Q: An asparagine on a helix of the target lies against the nanobody's CDR3 loop, its amide able to both give and accept hydrogen bonds. The target is the flagellar biosynthesis repressor FlbT, from Alphaproteobacteria.

Target sequence: MKVYGIMPLKIVLRAGEKIAINQAVILNGGEKAELVLENKASILRERDIMSSKEADSPAKRIYFLVQMIYMFPEKESYYHQKFNQIVKQFVDAVPSSTPIVLEIGKCIIEGDVYSGLKKCRKLMKYEEEVLTHVTS

Starting nanobody: QVQLVESGGALVQPGGSLRLSCAASGFTFGSYIMSWYRQAPGKEREWVAAINGENGHTSYEDSVKGRFTISRDDARNTVYLQMNSLKPEDTAVYYCARIDFDGGYSKIYWGQGTQVTVSS

This is the structural model for those sequences.
């Protein structure tokens, strides 16, 4: 069974939970709520939302830029340019990251930007591993 | 106009070797990342190997490490994939690709593919 394109999509928000839908970050200010999305939207659950302040490493900045490509289609070219600059610098500095960066790039080019975000988590984990080995 | 043309695909027995070629035209390799991908029947296209034009660094998917070698010949504007110790799992259409992270939008250029079949 294919899950993509199933509509309406039901989303349950706990009290106090945040969600990003398209360009808006929504906080559930009350009790547990049930949202029904009747058409397509870019969705990020609270655990997947990264603020600009949180993006304090090169790999996290890549995640943040892919998030912006996903959430702001009308600014896609701007965020693509920034993404391209930082990934090129990243690959030059950490050549062993090339496979992960290529996976992210391919996802974005093919329009599956959300999968690209998931692969950015692999890059963030790899960055932490590299830093741990260098500093230890 | 960027063109990538793969060749060298064949039917081989398990344990055999092949060398794939990717002739490039419309650009020189320079700082581009050149890659090989493969697609087995019913599966998504997956990354196999890459070579960074700027520093020559090579990278490989885990299942091909030690068996496959990516290389390039800048004078012939050609990328190679030497495949040794071939397994039935390596059966796929192999694609040469260039992924650009320069300028505006990211771009990927694909070749048309070459069939590799490993069977007894």
């Amino acid at each position: 069974m294919k899950v993509y394109g199933i509509m309406p999509l039901k989303i349950v928000l706990r009290a106090g939970e945040k969600i990003a839908i398209n360009q808006a970050v929504i906080l559930n200010g009350g009790e547990k709520a049930e949202l029904v999305l009747e058409n397509k939207a870019s969705i990020l659950r609270e655990r997947d939302i990264m603020s600009s302040k949180e993006a304090d490493s090169p790999a996290k900045r890549i995640y943040f830029l892919v998030q912006m490509i996903y959430m702001f289609p009308e600014k896609e070219s701007y965020y693509h340019q920034k993404f391209n600059q930082i990934v090129k610098q990243f690959v030059d500095a950490v050549p062993s990251s090339t496979p992960i960066v290529l996976e992210i790039g391919k996802c974005i080019i093919e329009g599956d930007v959300y999968s690209g975000l998931k692969k950015c988590r692999k890059l963030m984990k790899y960055e932490e591993e590299v830093l741990t080995h260098v500093t230890s | 106009q960027v063109q990538l043309v793969e060749s060298g695909g064949a039917l081989v027995q398990p344990g055999g070797s092949l060398r794939l070629s990717c002739a490039a035209s419309g650009f020189t390799f320079g700082s581009y990342i050149m890659s090989w991908y493969r697609q087995a029947p019913g599966k998504e296209r997956e990354w196999v190997a890459a070579i960074n034009g700027e520093n020559g660094h090579t990278s490989y998917e885990d299942s091909v490490k030690g068996r496959f070698t990516i290389s390039r010949d800048d004078a012939r504007n050609t990328v190679y994939l030497q495949m040794n110790s071939l397994k039935p799992e390596d059966t796929a259409v192999y694609y040469c690709a260039r992924i650009d992270f320069d300028g505006g939008y990211s771009k990927i250029y694909w070749g048309q593919g070459t069939q590799v079949t490993v069977s007894s």

How are mutations of this binder judged?

A: Each design is compared with the working design, the best so far. All structures and binding effects here are computed predictions rather than measurements.

Q: What comes of changing phenylalanine 101 to histidine and lysine 107 to valine, both in CDR3?

A: Phe101 rests against that asparagine, target Asn84, and against Phe83, Val87, Val101, Leu102 and Gly105; Lys107 grazes target Ile109. The design is far inferior by the score. It has no reliable pose, perhaps because histidine is too polar for this patch, though either mutation could be responsible.

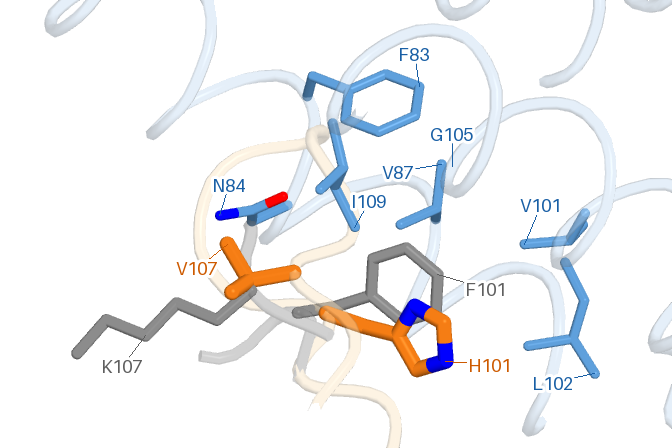
Phenylalanine 101 to histidine and lysine 107 to valine, old side chains gray and new orange, with target Phe83, Val87 and Ile109 in blue. Each close-up shows one of several predicted models, with close polar atoms joined by dashes; the description keeps to bonds found in a majority of the models.

Q: And glycine 103 to leucine?

A: This CDR3 glycine only brushes target Gln81 and Asn84, yet leucine is far inferior by the score. No convincing complex emerges, so the loop may need glycine's flexibility here.

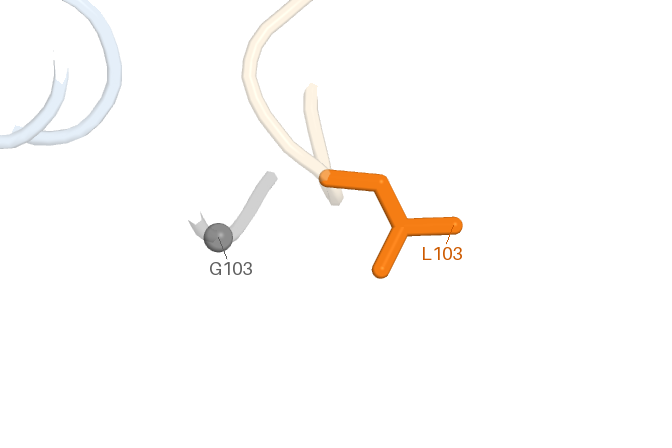
Glycine 103 to leucine, with no target residue near enough to draw.

Q: What about serine 106 to tyrosine?

A: Ser106, in CDR3, hydrogen-bonds to target Asn84 and touches Ile109. By the score, tyrosine is far inferior. Its placement is uncertain; possibly the hydroxyl-tipped ring is too long or too polar to bury.

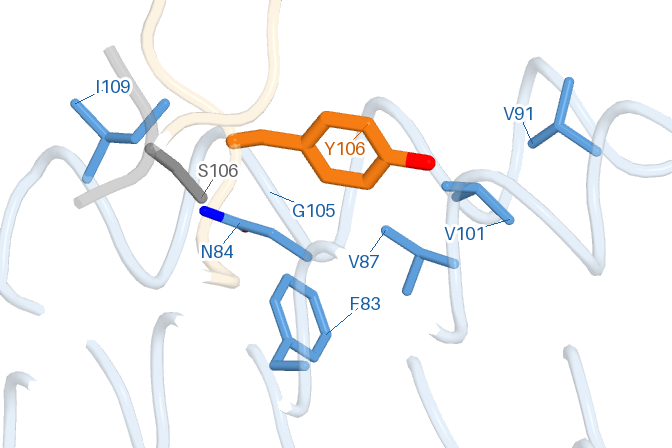
Serine 106 to tyrosine, with target Phe83, Asn84 and Ile109.

Q: How do isoleucine 33 to tyrosine and tyrosine 105 to histidine fare together?

A: Ile33 in CDR1 meets target Thr98 and Leu102, while Tyr105 in CDR3 lies along target Glu76, Ser77 and His80. The pair is far inferior by the score and yields no dependable pose. Crowding at 33 or a smaller ring at 105 could explain it.

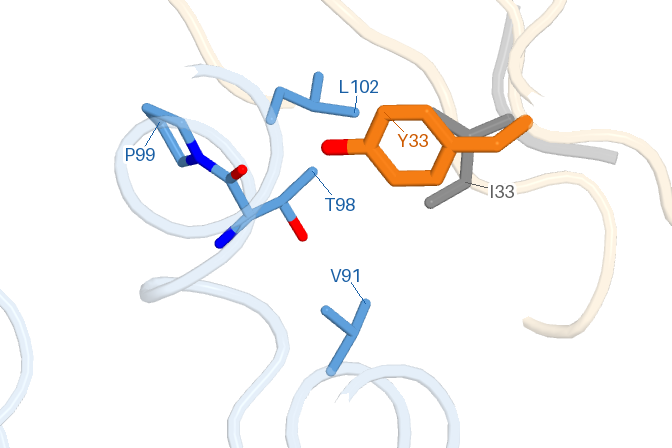
Isoleucine 33 to tyrosine, with target Thr98, Pro99 and Leu102.

Q: Suppose the only mutation is phenylalanine 101 to leucine?

A: That replaces the ring lying among target Phe83, Val87, Val101 and Leu102. The result is far inferior by the score, with no settled pose. Leucine is hydrophobic too, so the ring's size and flatness probably matter.

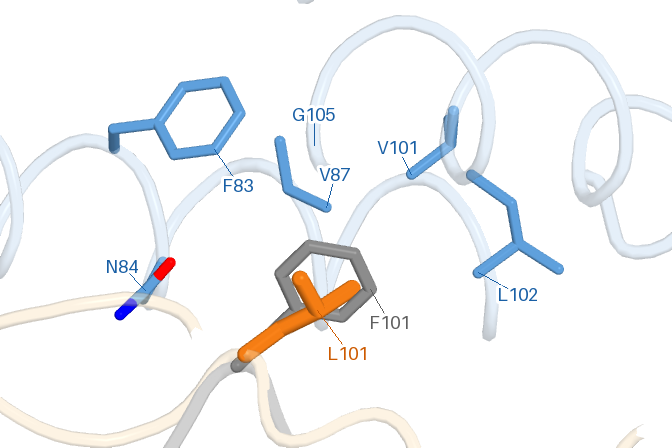
Phenylalanine 101 to leucine, with target Phe83, Val87, Val101 and Leu102.

Q: What of glycine 103 to leucine with glycine 104 to proline?

A: Gly103 skims target Gln81 and Asn84, and the Gly104 backbone hydrogen-bonds to Asn84. This design is inferior by the score. It cannot be placed confidently, and both mutations plausibly restrict how the loop turns.

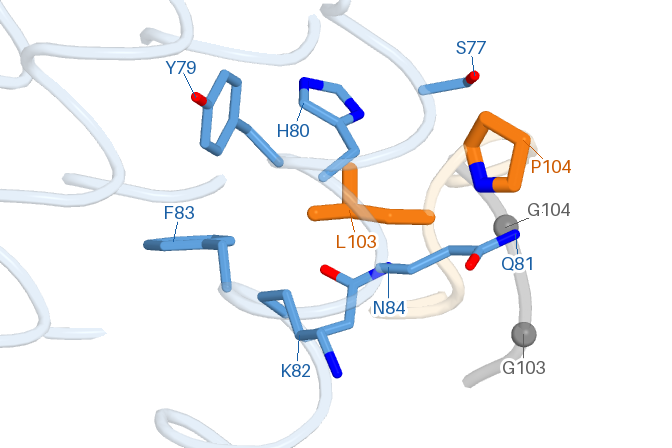
Glycine 103 to leucine and glycine 104 to proline, with target His80, Gln81 and Asn84.

Q: And isoleucine 108 to threonine?

A: Binder Ile108, in CDR3, leans on target Ile109. Threonine proves far inferior by the score. The pose becomes uncertain, suggesting that a smaller, polar side chain cannot maintain this hydrophobic contact.

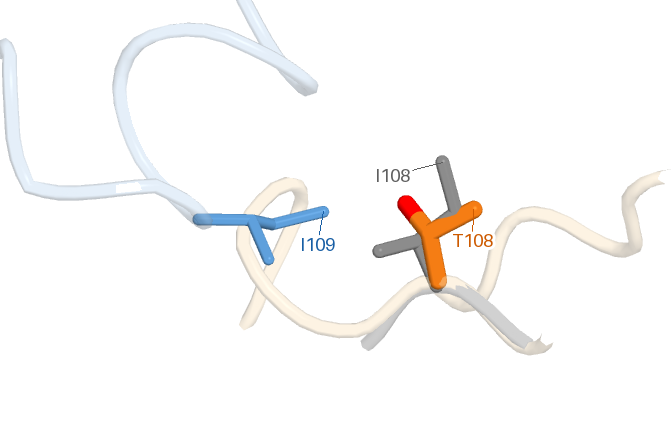
Isoleucine 108 to threonine, with target Ile109.

Q: In CDR2, what about asparagine 52 to glutamate plus serine 59 to threonine?

A: Asn52 lightly touches target Val91 and Asp92, and Ser59 sits against target Pro99. By the score this is far inferior, without a trustworthy pose. Glutamate might repel Asp92, but the two effects cannot be separated.

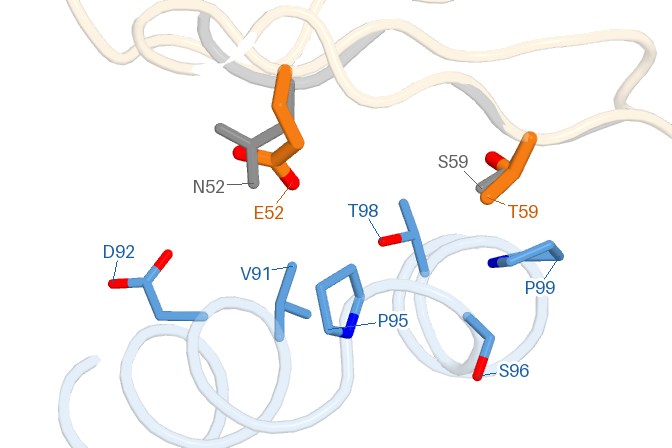
Asparagine 52 to glutamate and serine 59 to threonine, with target Val91, Asp92 and Pro99.

Q: How does serine 106 to arginine do?

A: It replaces the serine contacting target Asn84 and Ile109, and is far inferior by the score. No clear pose results; a charge probably suits these largely nonpolar surroundings poorly.

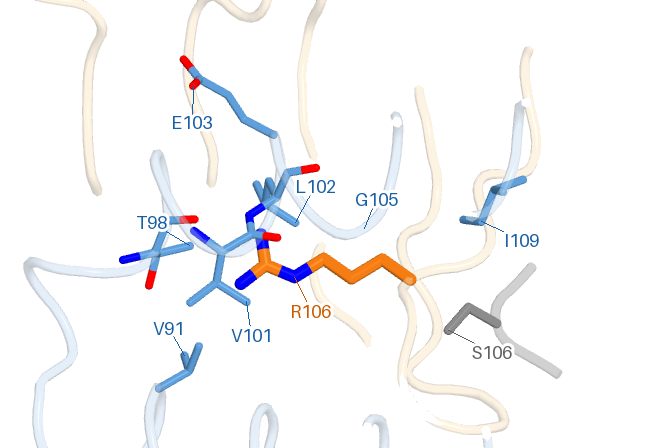
Serine 106 to arginine, with target Val101, Leu102 and Ile109.

Q: And glycine 30 to serine, in CDR1?

A: Gly30 has no lasting contact with the target. The mutation is superior by the score and enters the working design. Ser30 makes no steady contact either, but binder Asn52 gains a hydrogen bond to target Thr98, while Phe101 loses target Leu102. The benefit may be indirect, through loop shape.

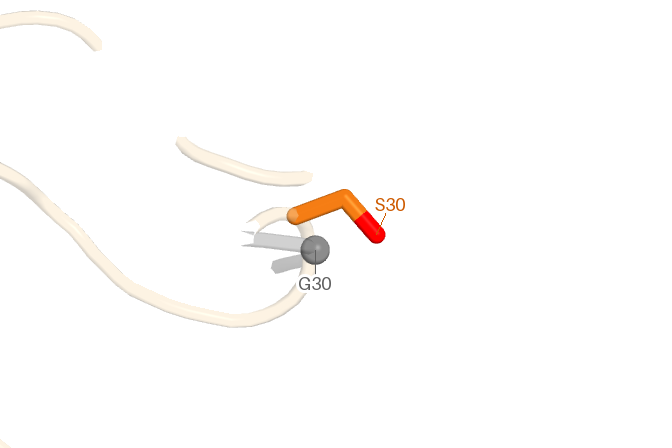
Glycine 30 to serine, with no target residue near enough to draw.

Q: What follows from glutamate 54 to lysine?

A: Glu54, in CDR2, holds no steady target contact. Lysine is far inferior by the score and leaves the pose unresolved. Contacts do not explain this, though the charge reversal could act at a distance.

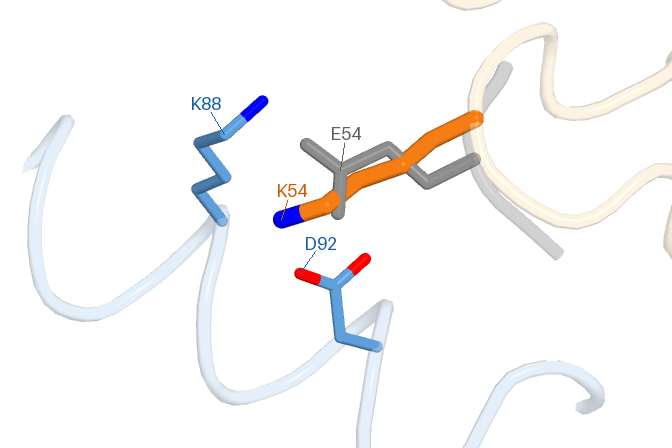
Glutamate 54 to lysine, with target Lys88 and Asp92.

Q: What about serine 106 to aspartate?

A: In the working design, Ser106 hydrogen-bonds to target His80 and Asn84 and nestles against His80 and Ile109. Aspartate is far inferior by the score. There is no reliable pose, and burying a charge is again a likely cost.

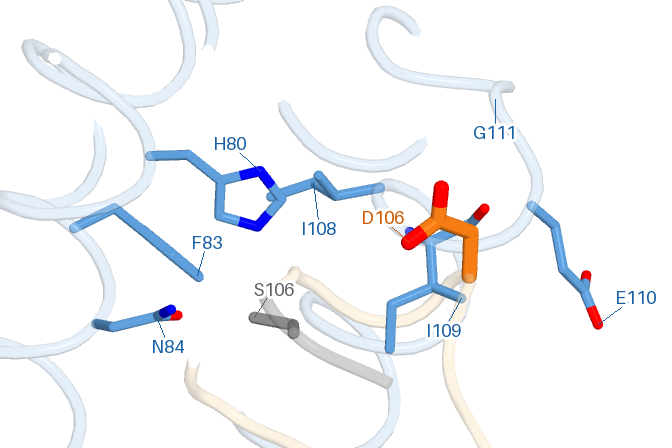
Serine 106 to aspartate, with target His80, Asn84 and Ile109.

Q: And glycine 104 to asparagine?

A: Gly104 now only grazes target Ser77, His80, Gln81 and Asn84. Superior by the score, this becomes the working design. Asn104 touches and hydrogen-bonds to target Ser77. Binder Asp102 and Tyr105 gain backbone hydrogen bonds to target Asn84, and Phe101 reaches target Lys88. Unlike proline, asparagine tolerates many glycine-like backbone shapes, which may help seat the loop.

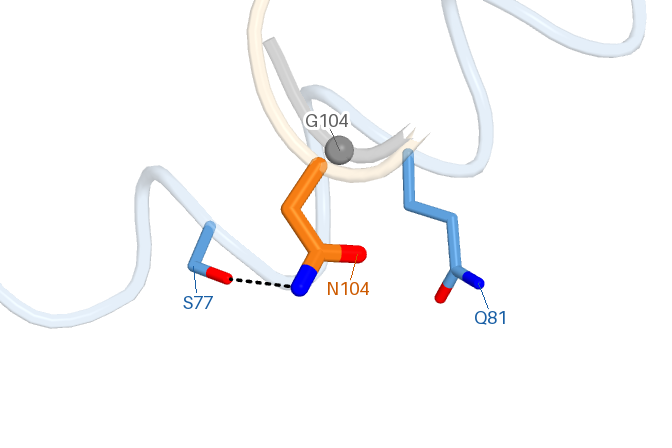
Glycine 104 to asparagine, with target Ser77 and Gln81.

Q: How about alanine 50 to asparagine with serine 106 to phenylalanine?

A: Ala50, in CDR2, scarcely reaches target Thr98 and Leu102; Ser106 contacts target His80, Asn84 and Ile109. The pair is superior by the score, and both join the working design. Asn50 settles against Thr98. Phe106 makes backbone hydrogen bonds to His80 and Asn84 and fits against target His80, Phe83, Leu102, Gly105 and Ile109.

Binder Ile108 gains target Lys106, while Ile33 and Trp47 lose target Leu102 and Phe101 loses target Phe83. The new ring, lacking tyrosine's hydroxyl, plausibly takes over that hydrophobic surface, but this comparison cannot divide the credit.

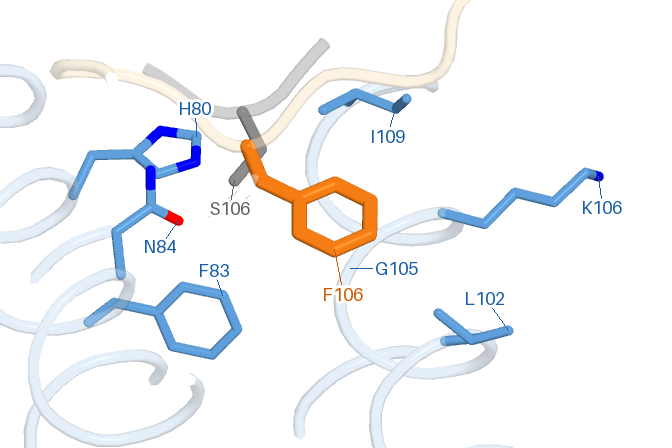
Serine 106 to phenylalanine, with target His80, Phe83, Leu102 and Ile109.

Q: What does phenylalanine 106 to valine do?

A: Phe106 spans the target from His80 to Ile109. By the score, valine is far inferior. No firm pose remains, presumably because this short, branched side chain cannot fill the space.

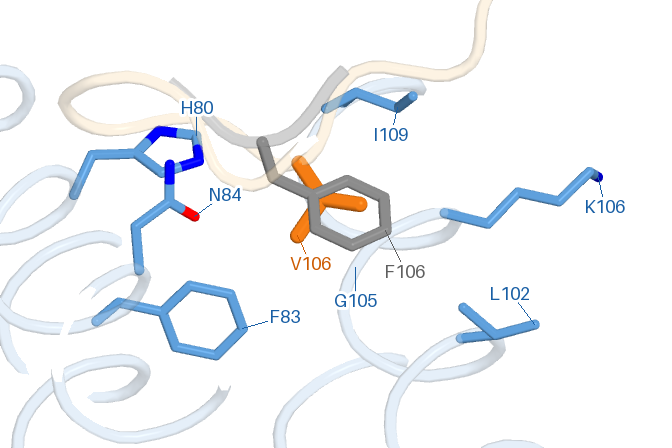
Phenylalanine 106 to valine, with target His80, Phe83 and Ile109.

Q: And asparagine 55 to isoleucine?

A: Asn55, in CDR2, brushes target Asp92 and Pro95. The designs are about level by the score, so the working design keeps asparagine. Ile55 rests on Pro95, a contact that seems to add little.

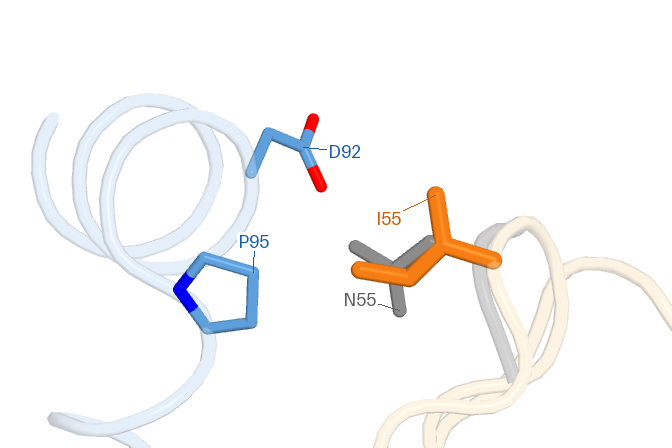
Asparagine 55 to isoleucine, with target Asp92 and Pro95.

Q: What about phenylalanine 106 to leucine?

A: The ring covers target His80, Phe83, Leu102, Gly105 and Ile109. Leucine is inferior by the score and is not kept. It retains Gly105, Ile109 and the backbone bond to His80, but loses the other packing and the bond to Asn84. Binder Asn50 gains target Leu102, and Phe101 loses target Lys88. Leucine apparently fills the space only partly.

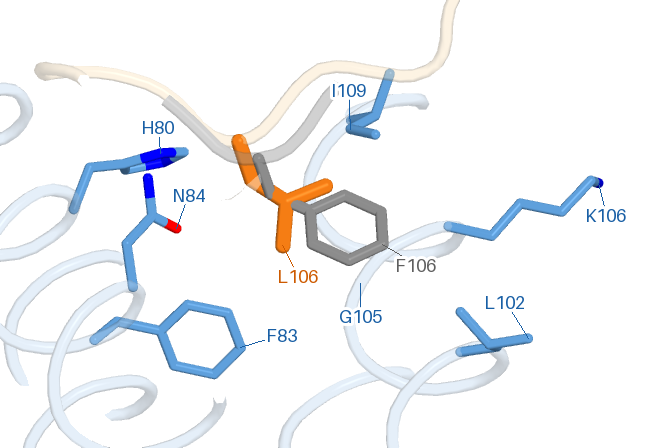
Phenylalanine 106 to leucine, with target His80, Gly105 and Ile109.

Q: Which design is best overall?

A: The one combining glycine 30 to serine, alanine 50 to asparagine, glycine 104 to asparagine and serine 106 to phenylalanine. It is far superior to the start by the score, with a confidently predicted interface.

Its sequence: QVQLVESGGALVQPGGSLRLSCAASGFTFSSYIMSWYRQAPGKEREWVANINGENGHTSYEDSVKGRFTISRDDARNTVYLQMNSLKPEDTAVYYCARIDFDGNYFKIYWGQGTQVTVSS

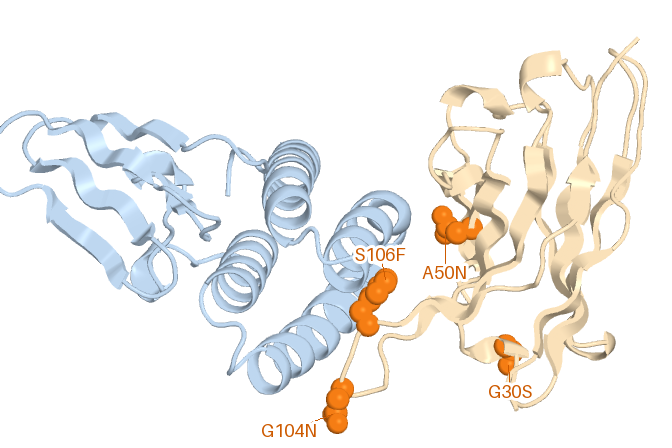
The whole final complex, target pale blue and binder pale orange, with side chains that differ from the start as orange spheres.

Q: What does this target want from a binder?

A: The predictions favor a CDR3 that lays hydrophobic side chains across the target's helices: Phe101 on target Val87, Lys88, Val91 and Val101; Phe106 among target His80, Phe83, Leu102 and Ile109; and Ile108 on target Lys106 and Ile109. The loop's backbone hydrogen-bonds to target Asn84, while Tyr105 covers target Glu76, Ser77 and His80. Glycine is favored at binder position 103, serine at 30 and asparagine at 104, although the Asn104 contact with Ser77 does not persist in the final model.

Around that core, binder Ile33, Asn50 and Asn52 meet target Thr98, Trp47 and Ser59 meet target Pro99, and framework Tyr37 and Trp110 meet target Lys106. The predictions disfavor leucine at binder positions 101 or 103, threonine at 108, lysine at 54, and tyrosine, charged or smaller aliphatic side chains at 106.